# Nanobody substitutions against an archaeal DUF302 protein

The target was a DUF302 domain-containing protein from Archaea.

Target sequence: MKVEEIISKFGFDQTVEFLERSVDENGLKTVSVINAQANLRKIGVETGGNKILEVFHPKLAKEVFDSDLRAGIVPPLRIYIYEENGTTHVETQNAAELFSEFNGLEELGRKVDGMLNSVIKSVK

Starting nanobody, numbered sequentially rather than by an antibody scheme: EVQLVESGGGLVQAGESLRLSCAASGSLSGATVLGWYRQPPGKQREGVAAITSKDFKLYAESVKGRFAISKANAKNTVYLQMNSLRPEDTAVYYCKVDTRRDSYWGQGTQVTVSS

Predicted structure:
């Protein structure tokens, strides 16, 4: 699986907050957030910050469904933020790759990748 | 291509204030994010503050409550008000402008805070 990966120039909490805003500014919506640090804490495990933003948009989802209902398994796309050794890392999935096995979605996949790259550029 | 010029840096005493300005050579109407970054002596460049086209503001934890970012789109300028300055704020300060396709950096202005 291909990912786009960068190092954030902001701390973990600031990076998450900024990326959530940047998702909105780039034509996407955050549909859910997975907070693995909080989940692991419930079982007594302490970690650095660890969050996944699951992002897409209903209008893009309609385009996906209209082209190939089987591709409904692909969205939402993930932006993964984690701390390691005092550094905040950001990774995104490659939408064009994920959509590549479905009918008529190559251009949509590239469009979504453009949006995701614009989102993470803001903290780069 | 947008060129950015920072100004307002200088030498000040701890506890004093400075206001940085970043003038753009062209319109900022296409900017998605405007930001201030700094490079302390011997360290990597770090984020200080950012402001979006919808006026959402983000600050590094170390400067919250002391620094304020603002913009004047009609003047193609972004500002950083720096209050209660500390010696650890000593750095070269850079402005950055992001558009949908590109990012532009200024050449920087030195801020030195003595104790």

All structures and binding effects described here were predicted by computation, and none was measured.

## 1. V33Y+K54R

V33Y+K54R was predicted to be strongly deleterious, so the starting nanobody remained the reference. Binder V33 in CDR1 had rested against target F18, while K54 in CDR2 had only grazed target E25. The new design could not be placed reliably on the target. Tyrosine may have been too bulky beside F18, although neither substitution was tested alone.

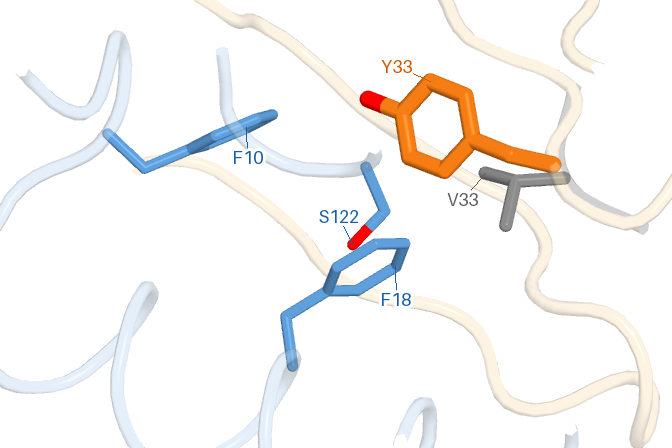
V33Y laid onto the reference pose, with the old side chain in gray, the new one in orange and target F10, F18 and S122 in blue. Dashes in these pictures mark polar contacts in a single prediction; the text counts only contacts that most of the models share.

## 2. T99D

T99D came out level in the prediction and was not kept. Threonine and aspartate at this CDR3 position both hydrogen-bonded to target K121 through their backbone, which probably explains why the added negative charge mattered little.

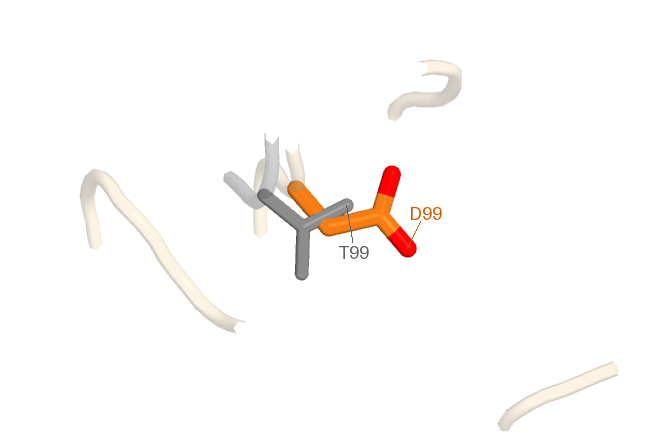
T99D, with no target residue near enough to be drawn.

## 3. S53A

S53A was predicted to be beneficial and gave a new reference. The CDR2 serine had made no stable contact, whereas alanine lightly touched target E25. In CDR3, binder R100 also gained a backbone hydrogen bond to target K121. With so little direct contact, removing the hydroxyl may have helped by changing how the nanobody sat.

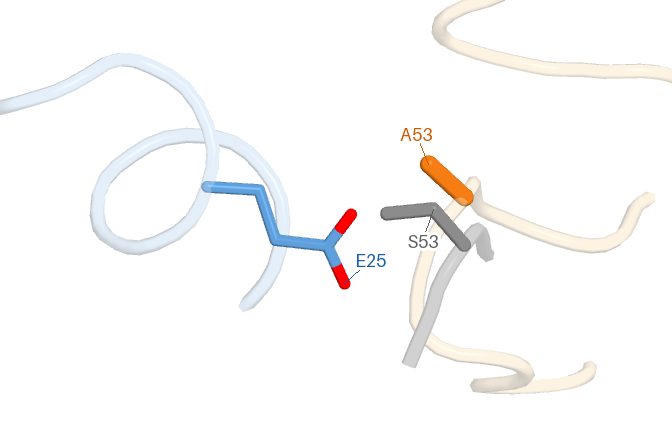
S53A beside target E25.

## 4. L34A+R100Y

L34A+R100Y came out ahead in the prediction, and both substitutions were carried forward. Binder position 34 in CDR1 had no lasting target contact before or after. Y100 kept the arginine's backbone hydrogen bond to target K121, added packing against target G114, M115 and S118, and hydrogen-bonded to the M115 backbone. Small residues such as glycine and serine leave room for a ring to lie against a helix, making R100Y the likelier contributor, though it was not isolated.

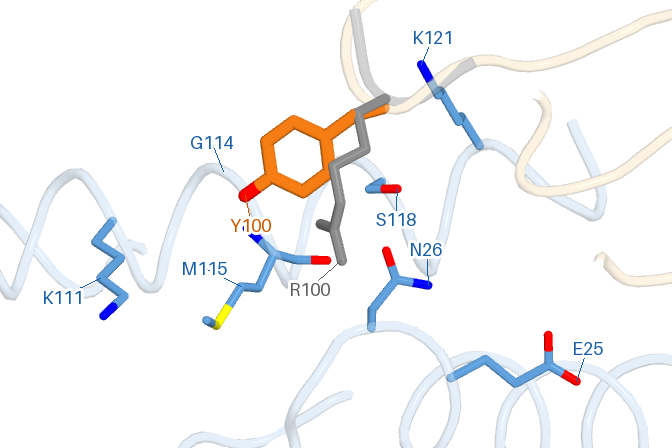
R100Y among target residues including G114, M115, S118 and K121.

## 5. T99I+Y100W

The prediction put T99I+Y100W far behind the reference. Both binder positions lost their backbone hydrogen bonds to target K121, and the tyrosine's packing gave way to glancing tryptophan contacts with target N26, S118 and K121. Binder R101 picked up a backbone bond to K121 instead. This suggested that CDR3 had shifted, without showing which substitution moved it.

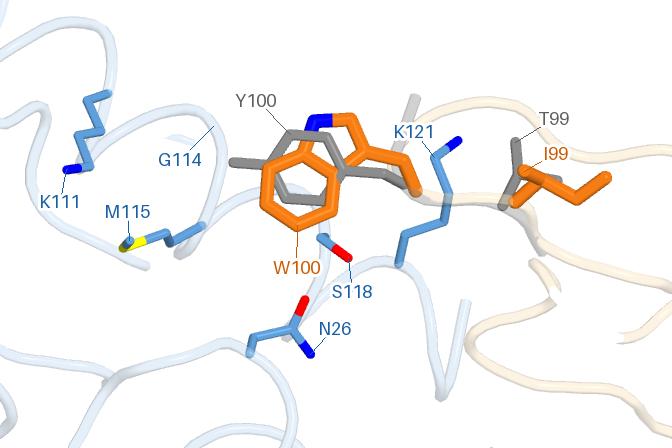
T99I+Y100W with target N26, K111, G114, M115, S118 and K121.

## 6. K96R

K96R was strongly deleterious in the prediction and was dropped. Lysine and arginine at this CDR3 position both hydrogen-bonded to the backbone of target K121 and K124, so the contacts did not explain the loss. Keeping the positive charge was evidently insufficient, perhaps because arginine's broader head fitted less well.

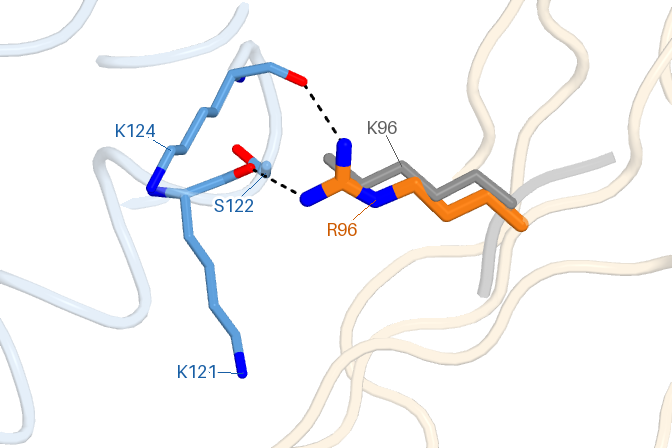
K96R next to target K121, S122 and K124.

## 7. V33A+S103T

V33A+S103T was predicted to be beneficial, and this design became the reference. Binder V33 had packed against target F18 and S122, whereas alanine only brushed S122. Position 103 in CDR3 stayed in marginal contact with target K121. Elsewhere, binder A50 gained packing against target F10, and Y100 lost its packing against target M115. A smaller residue at 33 may have let the nanobody settle differently over the phenylalanines, but a contribution from S103T could not be excluded.

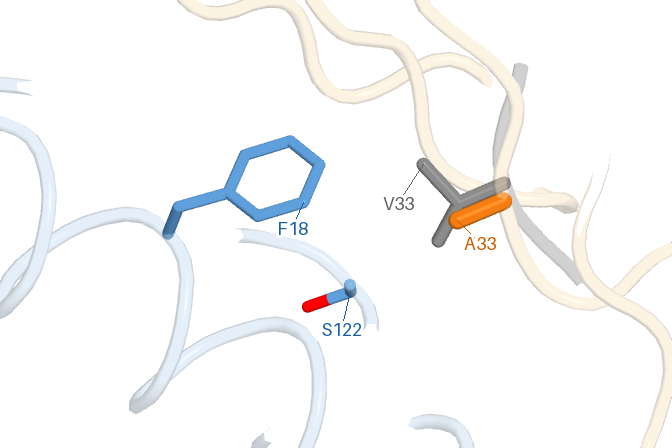
V33A with target F18 and S122.

## 8. T32V+T99K

T32V+T99K came out behind in the prediction. Binder position 32 in CDR1 still skimmed target N26 and S118, and position 99 kept its backbone hydrogen bond to target K121. The unchanged contacts offered no explanation, although losing a hydroxyl or adding a positive charge near K121 could have been unfavorable.

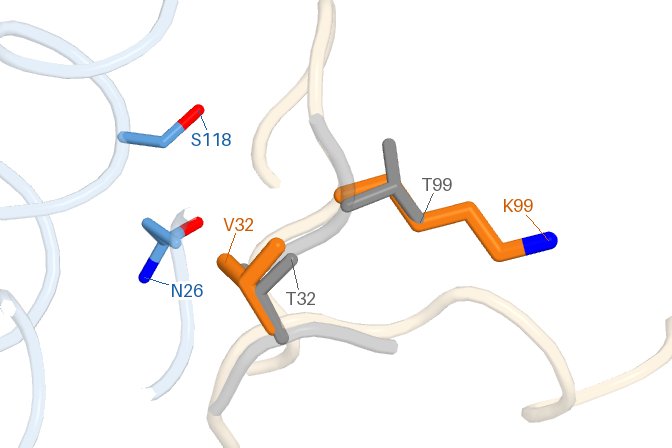
T32V+T99K with target N26 and S118.

## 9. A53G+F56Y

A53G+F56Y was predicted to be neutral, leaving the reference in place. Glycine preserved the backbone hydrogen bond that binder A53 made to target E25 in the reference. In the same loop, F56 had lain against target E17, F18 and R21; tyrosine kept the last two contacts and hydrogen-bonded to E17. Binder A33 also gained packing against target S122, and Y100 a backbone bond to target S118, yet these additions brought no net predicted benefit.

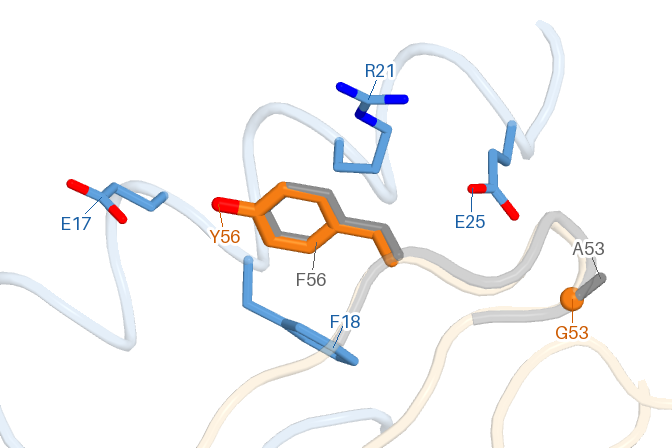
A53G+F56Y alongside target E17, F18, R21 and E25.

## 10. T32N+D98W

With T32N+D98W, the design fell far behind in the prediction. Binder D98 in CDR3 had packed against target K121, while T32 had only just reached target N26 and S118. No dependable binding geometry emerged afterward. Replacing a small acidic residue beside a lysine with a large ring seemed the more disruptive change, though the two effects were not separated.

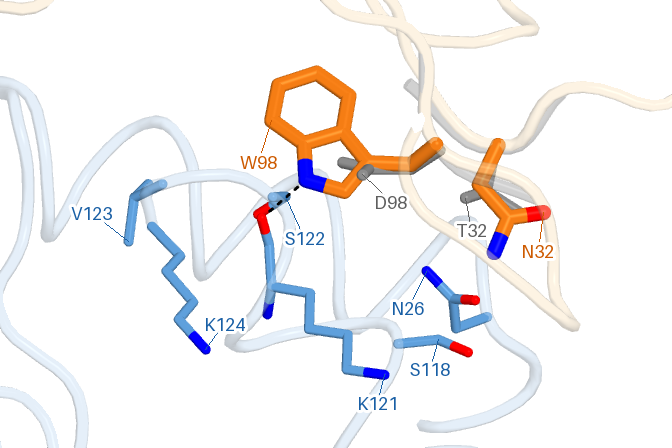
T32N+D98W with target N26, S118, K121, S122, V123 and K124.

## 11. F56Q+D98Y

F56Q+D98Y was predicted to be strongly deleterious. It removed both the binder ring that had covered target E17, F18 and R21 and the aspartate beside target K121, and the resulting complex was too uncertain to interpret. Either loss could have mattered. Both designs with an aromatic residue at 98 had now fared badly, hinting at limited room or a preference for negative charge.

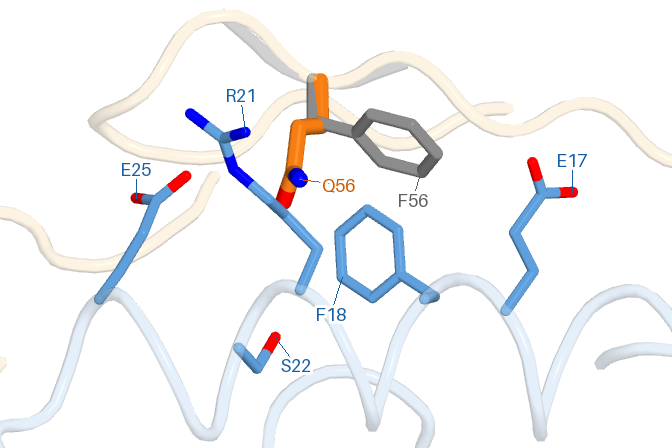
F56Q superimposed on the reference pose, with target E17, F18, R21, S22 and E25.

## 12. T52Y

T52Y alone came out far behind in the prediction. The CDR2 threonine had served two roles, packing against target F18 and E25 and hydrogen-bonding to E25. With tyrosine, no convincing pose was found. Its hydroxyl sits at the end of a much larger side chain, which probably could not fit so close to the helix.

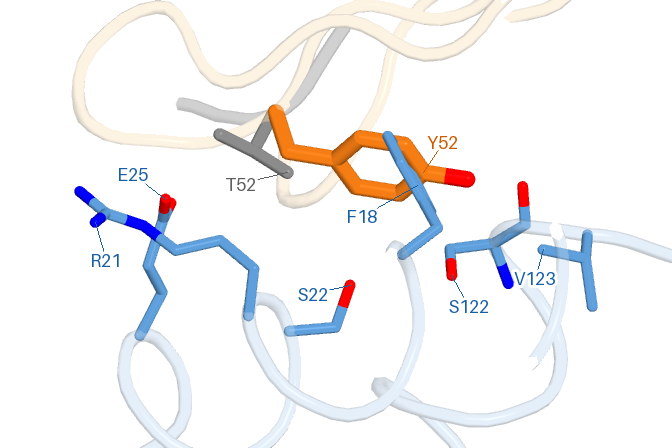
T52Y laid onto the reference pose, with target residues including F18, R21, S22 and E25.

## 13. F56G+Y100P

The predicted effect of F56G+Y100P was deleterious. Where binder F56 had packed, glycine made only faint contact with target F18, R21 and E25. Proline at 100 merely grazed target S118 and K121, losing the tyrosine's packing and backbone hydrogen bond. Binder A50 also lost its packing against target F10. Removing a ring from each of the two helical surfaces plausibly accounted for the decline.

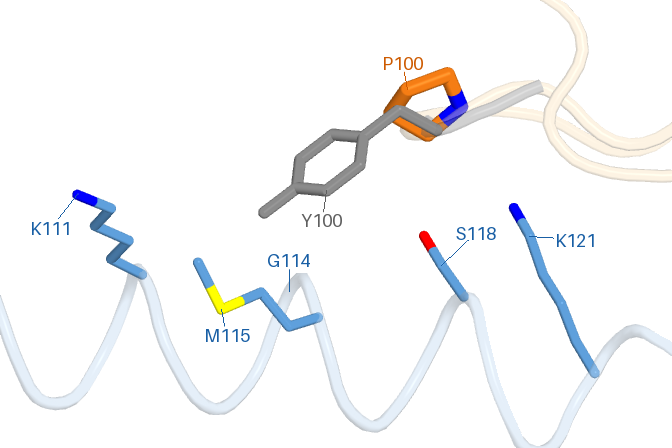
Y100P with target K111, G114, M115, S118 and K121.

## 14. K54Y+R101Y

K54Y+R101Y finished far behind the reference in the prediction. Binder K54 had packed against target E25 and hydrogen-bonded to it through the backbone, while R101 had scarcely met target K121. The new design had no trustworthy placement. Losing a positive side chain beside E25 was one possible cause, but R101Y may also have contributed.

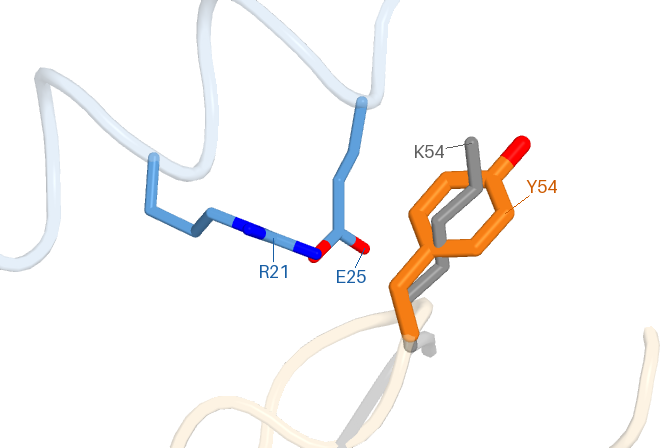
K54Y overlaid on the reference pose, with target R21 and E25.

## 15. T99S+Y100W

T99S+Y100W was neutral in the prediction and was not adopted. Both binder positions retained their backbone hydrogen bonds to target K121. Tryptophan covered target G114 and S118, as tyrosine had, and also reached M115. This tolerance pointed toward T99I, or its pairing with tryptophan, as the problem in design 5, although the reference had since changed.

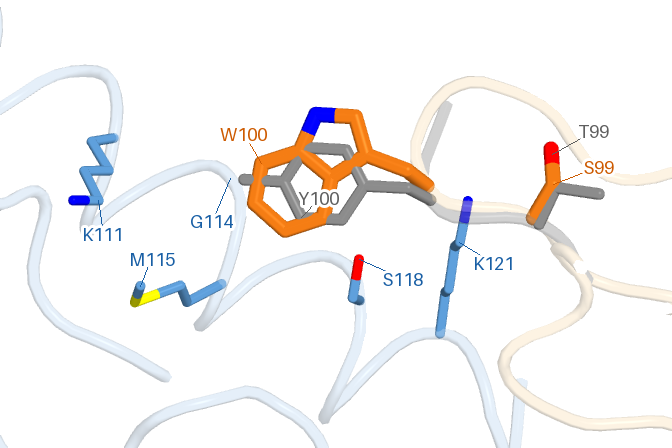
T99S+Y100W with target K111, G114, M115, S118 and K121.

## 16. F56Y

On its own, F56Y was predicted to be neutral, and the reference stood. Like phenylalanine, tyrosine lay against target F18 and R21, but it no longer packed against E17. Together with design 9, this suggested that the ring did the useful work and the hydroxyl added little.

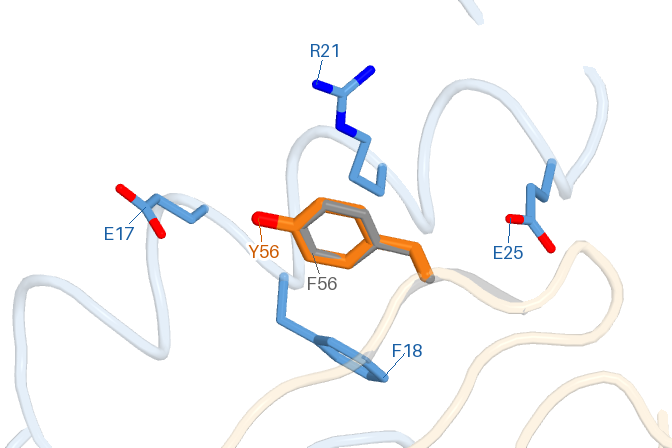
F56Y with target E17, F18, R21 and E25.

## Final design and what the predictions favored

Design 7 was the best overall. It carried V33A+L34A+S53A+R100Y+S103T and came out far ahead of the starting nanobody in the prediction, with a confidently modelled interface.

Final sequence: EVQLVESGGGLVQAGESLRLSCAASGSLSGATAAGWYRQPPGKQREGVAAITAKDFKLYAESVKGRFAISKANAKNTVYLQMNSLRPEDTAVYYCKVDTYRDTYWGQGTQVTVSS

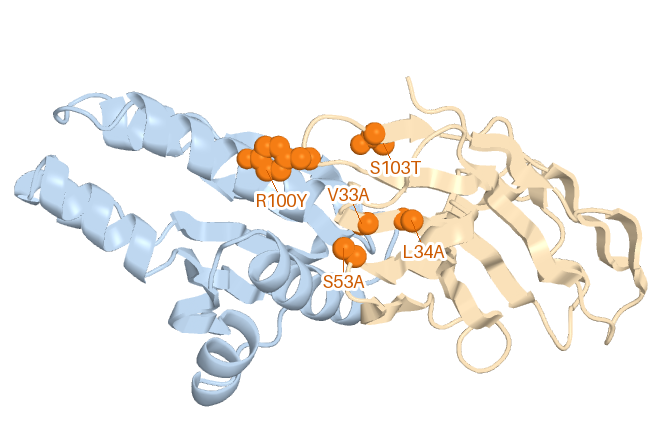
The final complex, with the target in pale blue, the binder in pale orange and side chains that differ from the start as orange spheres.

The predictions favored a hydrophobic surface over target F10 and F18, supplied by binder Y37, A50, L58 and an aromatic residue at 56, either phenylalanine or tyrosine. Beside target E25, they favored a compact, hydrogen-bonding T52, a small residue such as alanine at 53, and the original K54. Framework G47 and E61 added hydrogen bonds to the target K9 backbone and Q14, respectively. Like binder positions 37, 50 and 58, they were never varied.

At the target's C-terminal end, the favored CDR3 held K121 through backbone hydrogen bonds from binder positions 99, 100 and 102, with D98 alongside and K96 bonding to the target backbone. Threonine, serine or aspartate suited binder position 99, and tyrosine or tryptophan at 100 could cover target G114 and S118.

The clearest substitutions to avoid were T52Y and K96R, each predicted to be strongly deleterious alone. Evidence from paired substitutions also argued, less firmly, against aromatic residues at binder positions 33, 54, 98 and 101, isoleucine or lysine at 99, and removal of the rings at 56 and 100.